Target, an acyl-CoA-binding (ACB) domain-containing protein from Mesangiospermae: MASIDLPPPSNSKKSTDANENETPSLPWEEFEEFAEKAKTLPDTISNEDKLLLYGLYKQATVGPVTTGRPGIFNLKDRYKWDAWKAVEGKSKEEAMADYITKVKQLLEEASASTS

Starting nanobody: EVQLVESGGGLVQAGGSLRLFCAASGFSVSLYIMAWLRQAPGKRREWVADISNGGRTAYADSVKDRFTISRDNAKNTVSLQMNSLKPEDTAIYFCARIQIDPFEPMLGDTEEGIYWGQGTQVTVSS

The predicted pose of the binder on its target:
Amino acid sequence: MASIDLPPPSNSKKSTDANENETPSLPWEEFEEFAEKAKTLPDTISNEDKLLLYGLYKQATVGPVTTGRPGIFNLKDRYKWDAWKAVEGKSKEEAMADYITKVKQLLEEASASTS
Amino acid sequence: EVQLVESGGGLVQAGGSLRLFCAASGFSVSLYIMAWLRQAPGKRREWVADISNGGRTAYADSVKDRFTISRDNAKNTVSLQMNSLKPEDTAIYFCARIQIDPFEPMLGDTEEGIYWGQGTQVTVSS
Repeated sequence: MASIDLPPPSNSKKSTDANENETPSLPWEEFEEFAEKAKTLPDTISNEDKLLLYGLYKQATVGPVTTGRPGIFNLKDRYKWDAWKAVEGKSKEEAMADYITKVKQLLEEASASTS
Repeated sequence: EVQLVESGGGLVQAGGSLRLFCAASGFSVSLYIMAWLRQAPGKRREWVADISNGGRTAYADSVKDRFTISRDNAKNTVSLQMNSLKPEDTAIYFCARIQIDPFEPMLGDTEEGIYWGQGTQVTVSS
């Protein structure tokens, strides 16, 4: 089982811009918590929701997409890329917050349908 | 068990129309991206059209404005209406289901998570 690649707080090339602060604000810890909880979501959530989670996760951990759109032979990668591209305007912090909100929503919906 | 069964193919004269159907079982088409692919003799399989689980559609340039993909959630079917057919549309047409795993990175050219049926032959005579 491979874990999702995660950017460490300072992996952005030893930039000296704000090296005194090791990590981002409080949302990062909550983001990591809900990224783990998201793995418990049922397989029956829609592809639209799965793609939104993917795009927000990439925006939060990597930032805006910088690669070109995959070719037509990579259908799954094209959908993932489009989902990441669609959220490129969000800051990493906004993407983290939106990710957490969406995972909470999906967890509540999954819990309601089992009760 | 996931199954996709295409039907509706046949021989048609150029300028004519056909409607393809895809009957799905073992899953709900409303939860997945569904697509039509085609493969002409001696050519690579190519994407034709897709419909997202939210109902948004997309088409290859070569079929835009001539083909329409649609979905019937109650019947668990996907259709492809093909109008103004050309000999270049001659191919085996496949219905495909695309499953997304949000925790995996982009994987490149792979068939993992893509399921398609046996296909239905469309032949457009000039």

The site is largely helical, combining target A38 and K39, the stretch from D43 to Y54, and another from P70 to W84. Numbering is sequential along each chain. Every structure and verdict on binding here is computed, and none is measured. Each round is compared with the parent sequence, the best variant so far.

## Round 1: Position 32

Binder Y32, in CDR1, only grazes target N47. What does Y32->L do?

Result: The substitution is predicted to be harmless but no help, so the parent sequence stays. L32 rests against target N47, a contact that apparently adds little.

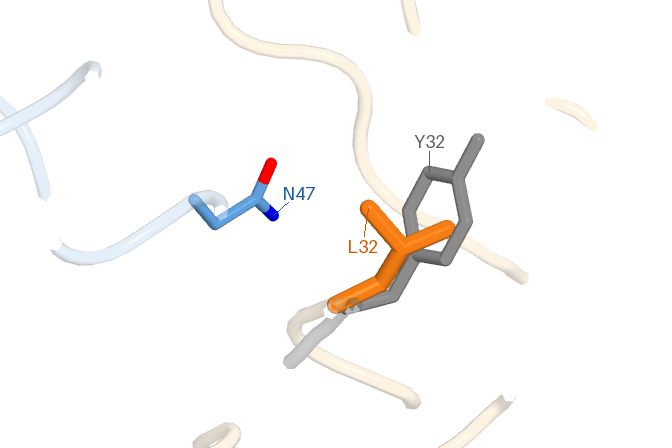
Y32->L beside target N47, with the old side chain gray, the new one orange and target residues blue. These views use one predicted model apiece and draw its polar contacts as dashes; the discussion ignores those that don't recur across predictions.

## Round 2: Position 109

Binder D109, in CDR3, hydrogen-bonds through its backbone to target N74. How does D109->L fare?

Result: The two are about level by the score, and D109 stays. L109 has no lasting contact with the target, which suggests that the bond to N74 is dispensable.

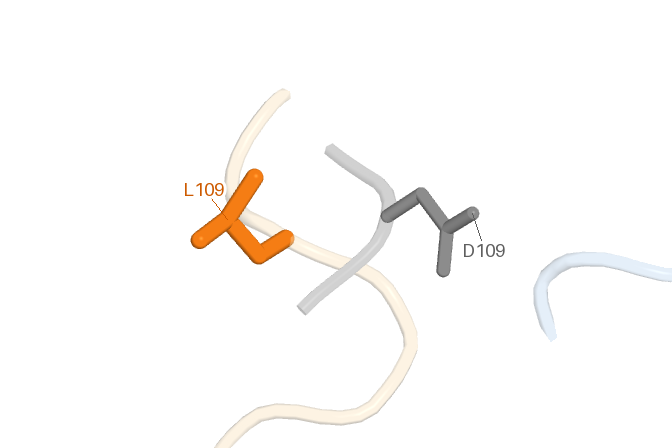
D109->L, with the old binder laid onto the new pose and no target residue near enough to draw.

## Round 3: Position 113

Binder G113 brushes target K76. What happens when G113->H adds a side chain?

Result: The variant underperforms in silico and is dropped. It cannot be placed reliably on the target, perhaps because CDR3 needs glycine's small size or backbone freedom here.

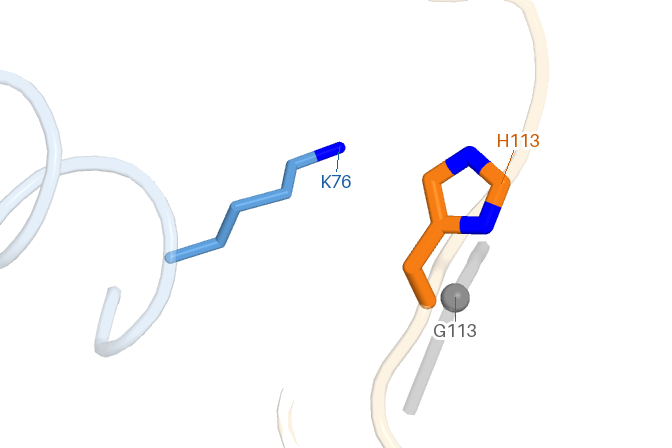
G113->H near target K76.

## Round 4: Positions 31 and 33

Binder L31 lies against target T44 and S46 and shares a backbone hydrogen bond with N47. Binder I33 touches target N47 and Y79. What follows from L31->F + I33->V?

Result: The pair is less likely to bind, by the model, and is set aside. No dependable pose emerges. Phenylalanine may crowd the target, or valine may leave a gap, but the effects cannot be separated.

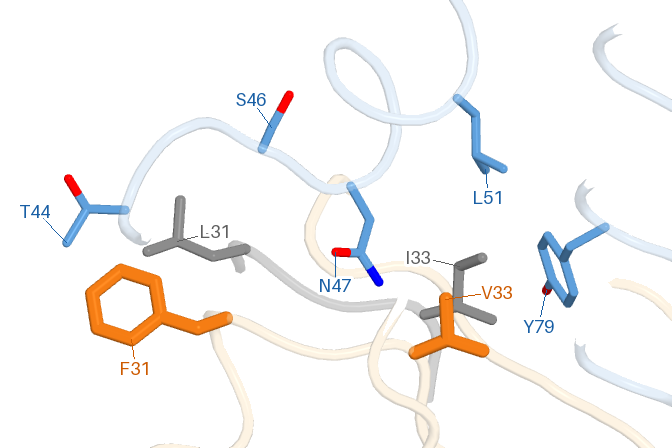
L31->F + I33->V with target T44, S46, N47, L51 and Y79.

## Round 5: Positions 100 and 106

In CDR3, I100 nestles against target N47, K50 and L51, while binder M106 meets target D77, K80, W81 and W84. How does the site receive I100->F + M106->F?

Result: Inferior by the score, the variant is discarded. Its placement is uncertain; plausibly, at least one rigid ring fits poorly where a more adaptable side chain sat.

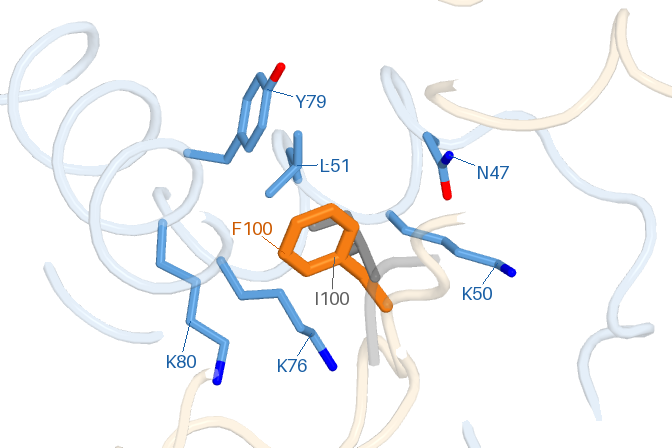
I100->F among target N47, K50, L51, K76, Y79 and K80.

## Round 6: Position 33

Binder I33 sits against target N47 and Y79. Does I33->L, which only moves a branch, matter?

Result: It is predicted to be harmful, so isoleucine stays. The model finds no convincing arrangement. Since size and hydrophobicity hardly change, shape probably matters here.

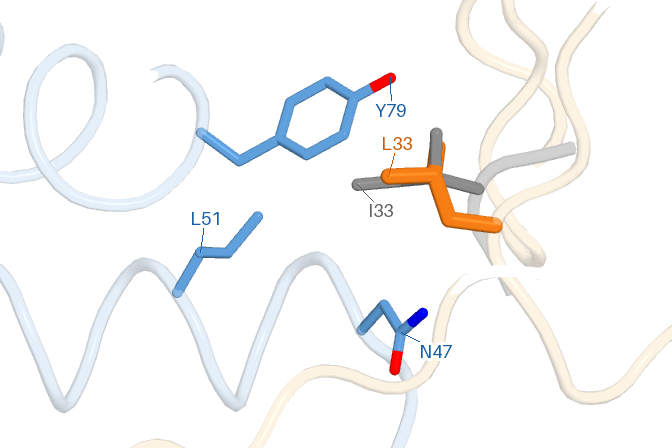
I33->L with target N47, L51 and Y79.

## Round 7: Position 112

The backbone of binder E112 hydrogen-bonds to target K76. What comes of shortening the side chain with E112->D?

Result: Performance in silico is essentially unchanged, and the parent sequence stands. D112 keeps the bond. Binder D101 and E104 lose their backbone bonds to target K80, while E104 gains a salt bridge to it, possibly an even trade.

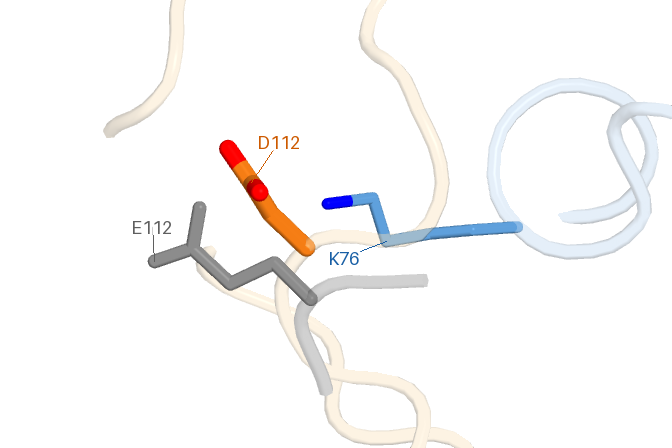
E112->D beside target K76.

## Round 8: Positions 53 and 104

Binder N53, in CDR2, touches target N47 and E48 and hydrogen-bonds to S46 and the E48 backbone. Binder E104 bonds through its backbone to target K80. Where does N53->V + E104->K rank?

Result: It outperforms in silico and becomes the parent sequence. V53 gives up the hydrogen bonds but leans on target E48, K104 keeps the backbone bond, and binder D50 gains contact with target L75. These contacts do not clearly explain the gain, and neither substitution can take sole credit.

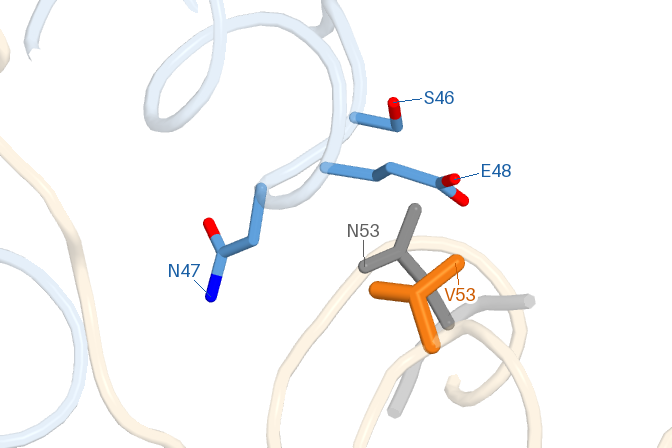
N53->V with target S46, N47 and E48.

## Round 9: Position 31

Binder L31 now touches target S46 and retains its backbone bond with N47. What does a charge do here, through L31->K?

Result: By the model, binding becomes less likely, and leucine stays. K31 holds the backbone bond but loses the contact with S46, so leucine's nonpolar packing seems useful.

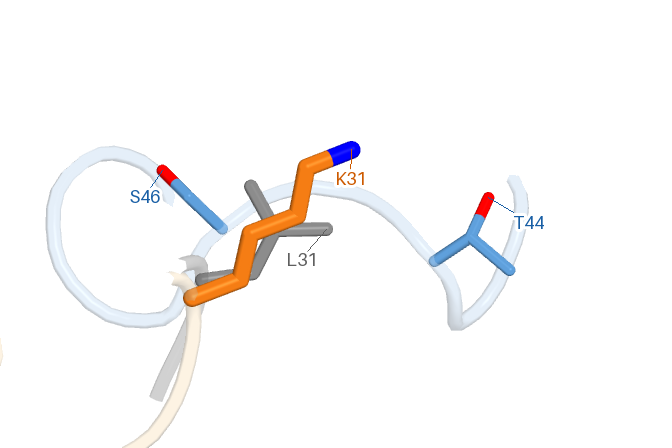
L31->K near target T44 and S46.

## Round 10: Position 104

Binder K104 bonds through its backbone to target K80. What if K104->D reverses its charge?

Result: The variant is inferior by the score and is not kept. That bond survives, but the pose shifts: binder D101 loses its bond to K80, and binder M106 pulls away from target D77 and K80. The rearrangement probably outweighs any attraction between opposite charges.

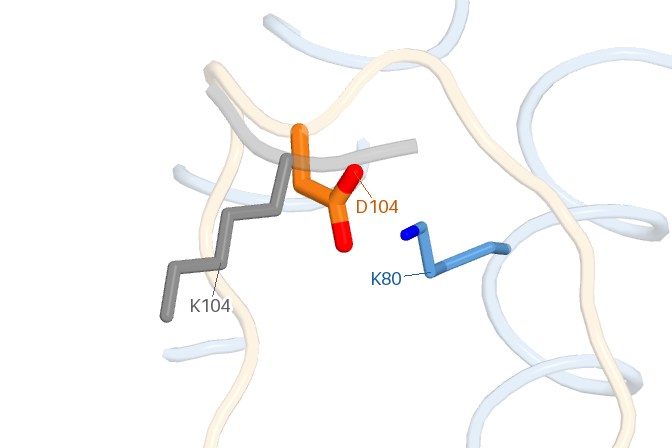
K104->D beside target K80.

## Round 11: Position 53

Binder V53 leans on target E48. How does the similarly shaped but more polar V53->T compare?

Result: It is about as likely to bind, by the model, and valine remains. T53 only skims target N47 and E48, so close packing here appears optional.

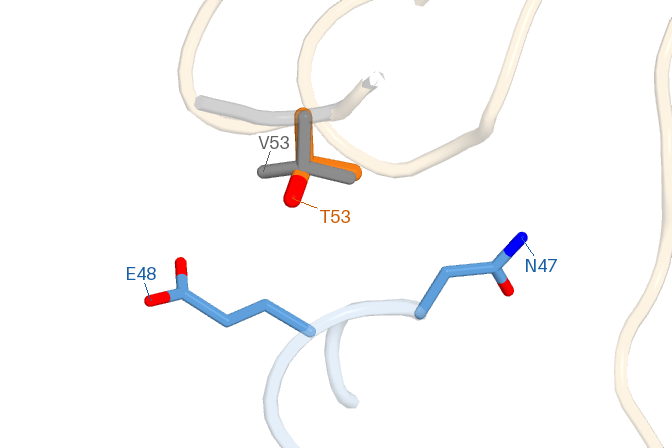
V53->T with target N47 and E48.

## Round 12: Positions 32 and 103

Binder Y32 lightly touches target D43 and N47, and binder F103 lies against target A38 and K39. What is the effect of Y32->D + F103->P?

Result: The pair underperforms badly in silico and is rejected, with no trustworthy pose. Aspartate may repel target D43, while proline removes an aromatic contact and constrains CDR3. Either or both could be responsible.

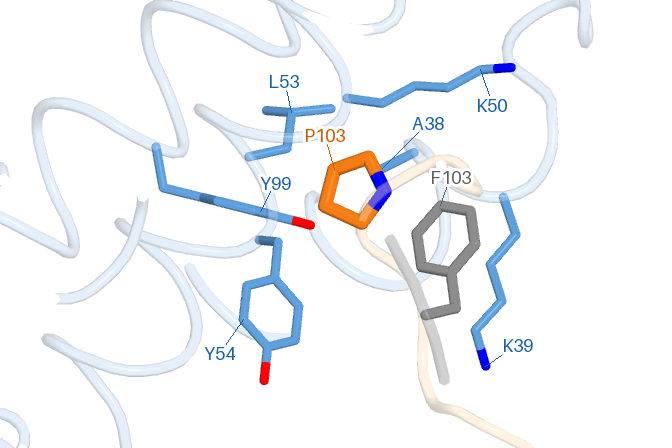
F103->P, laid onto the parent's pose, with target A38, K39, K50, L53, Y54 and Y99.

## Round 13: Position 32

Binder Y32 still makes only glancing contact with target D43 and N47. What about Y32->R?

Result: Superior by the score, this variant becomes the parent sequence. R32 hydrogen-bonds to the backbones of target D43 and I45. Arginine's long reach and multiple donors suit loop carbonyls, which likely offsets the nearby positive charge of target K50.

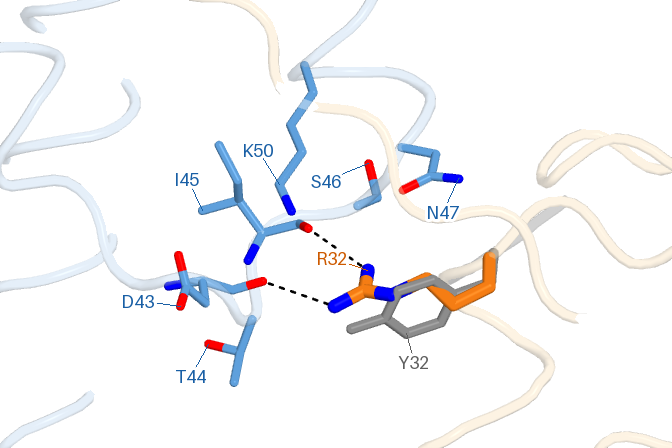
Y32->R with target D43, T44, I45, S46, N47 and K50.

## Round 14: Position 107

Binder L107 hydrogen-bonds through its backbone to target D77. Does the side chain matter, as tested by L107->T?

Result: The substitution is predicted to be helpful and is carried forward. T107 keeps the bond, and binder T110 now meets target F73 and N74. At target K76, binder E112 trades its backbone bond for packing, and binder I114 loses contact. The benefit may come indirectly, from CDR3 resettling.

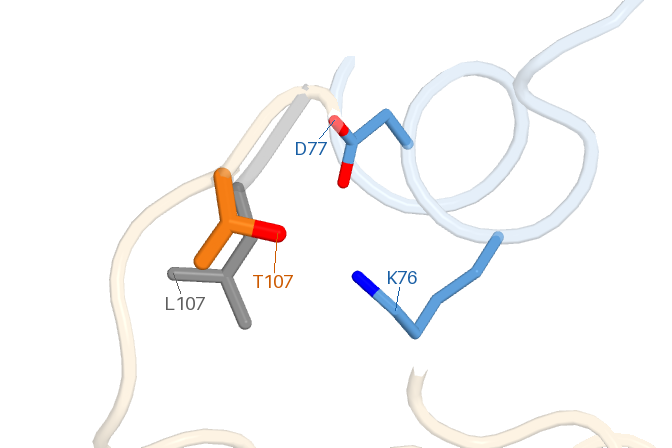
L107->T near target K76 and D77.

## Round 15: Position 101

Binder D101 makes a backbone hydrogen bond to target K80. How does the charge reversal D101->K turn out?

Result: The variant is far less likely to bind, by the model, so aspartate stays. No reliable pose is found. Lysine may be repelled by target K50 and K80, or may disturb the loop's shape.

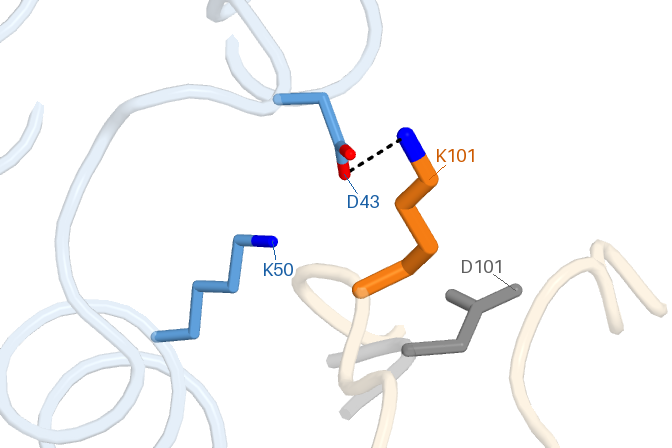
D101->K with target D43 and K50.

## What does this target want?

The best design carries Y32->R + N53->V + E104->K + L107->T. It is far superior to the start by the score, and its interface is confidently predicted.

Its sequence: EVQLVESGGGLVQAGGSLRLFCAASGFSVSLRIMAWLRQAPGKRREWVADISVGGRTAYADSVKDRFTISRDNAKNTVSLQMNSLKPEDTAIYFCARIQIDPFKPMTGDTEEGIYWGQGTQVTVSS

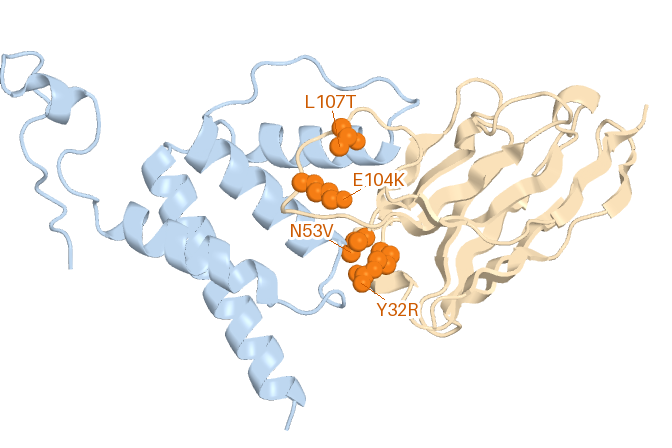
The final complex, with the target pale blue, the binder pale orange and side chains that differ from the start as orange spheres.

In CDR1, the predictions favor leucine at 31 against target S46, arginine at 32 reaching the backbone of target D43 and I45, and isoleucine at 33 against target N47 and Y79. In CDR2, position 53 accepts valine or threonine. Binder R44, W47 and D50 together cover target I72, F73, L75 and Y79, though alternatives there are untested.

In CDR3, they favor keeping the hydrophobic I100, F103 and M106, each varied only in a pair, and a backbone positioned to hydrogen-bond with target N47, D77 and K80. Side chains matter even where the backbone makes the contact: aspartate is preferred to lysine at 101, lysine to aspartate at 104, and threonine to leucine at 107.

The predictions argue most strongly against lysine at binder 101 and against aspartate at 32 combined with proline at 103. They also disfavor lysine at 31, leucine at 33, histidine at 113, phenylalanine at 31 with valine at 33, and paired phenylalanines at 100 and 106.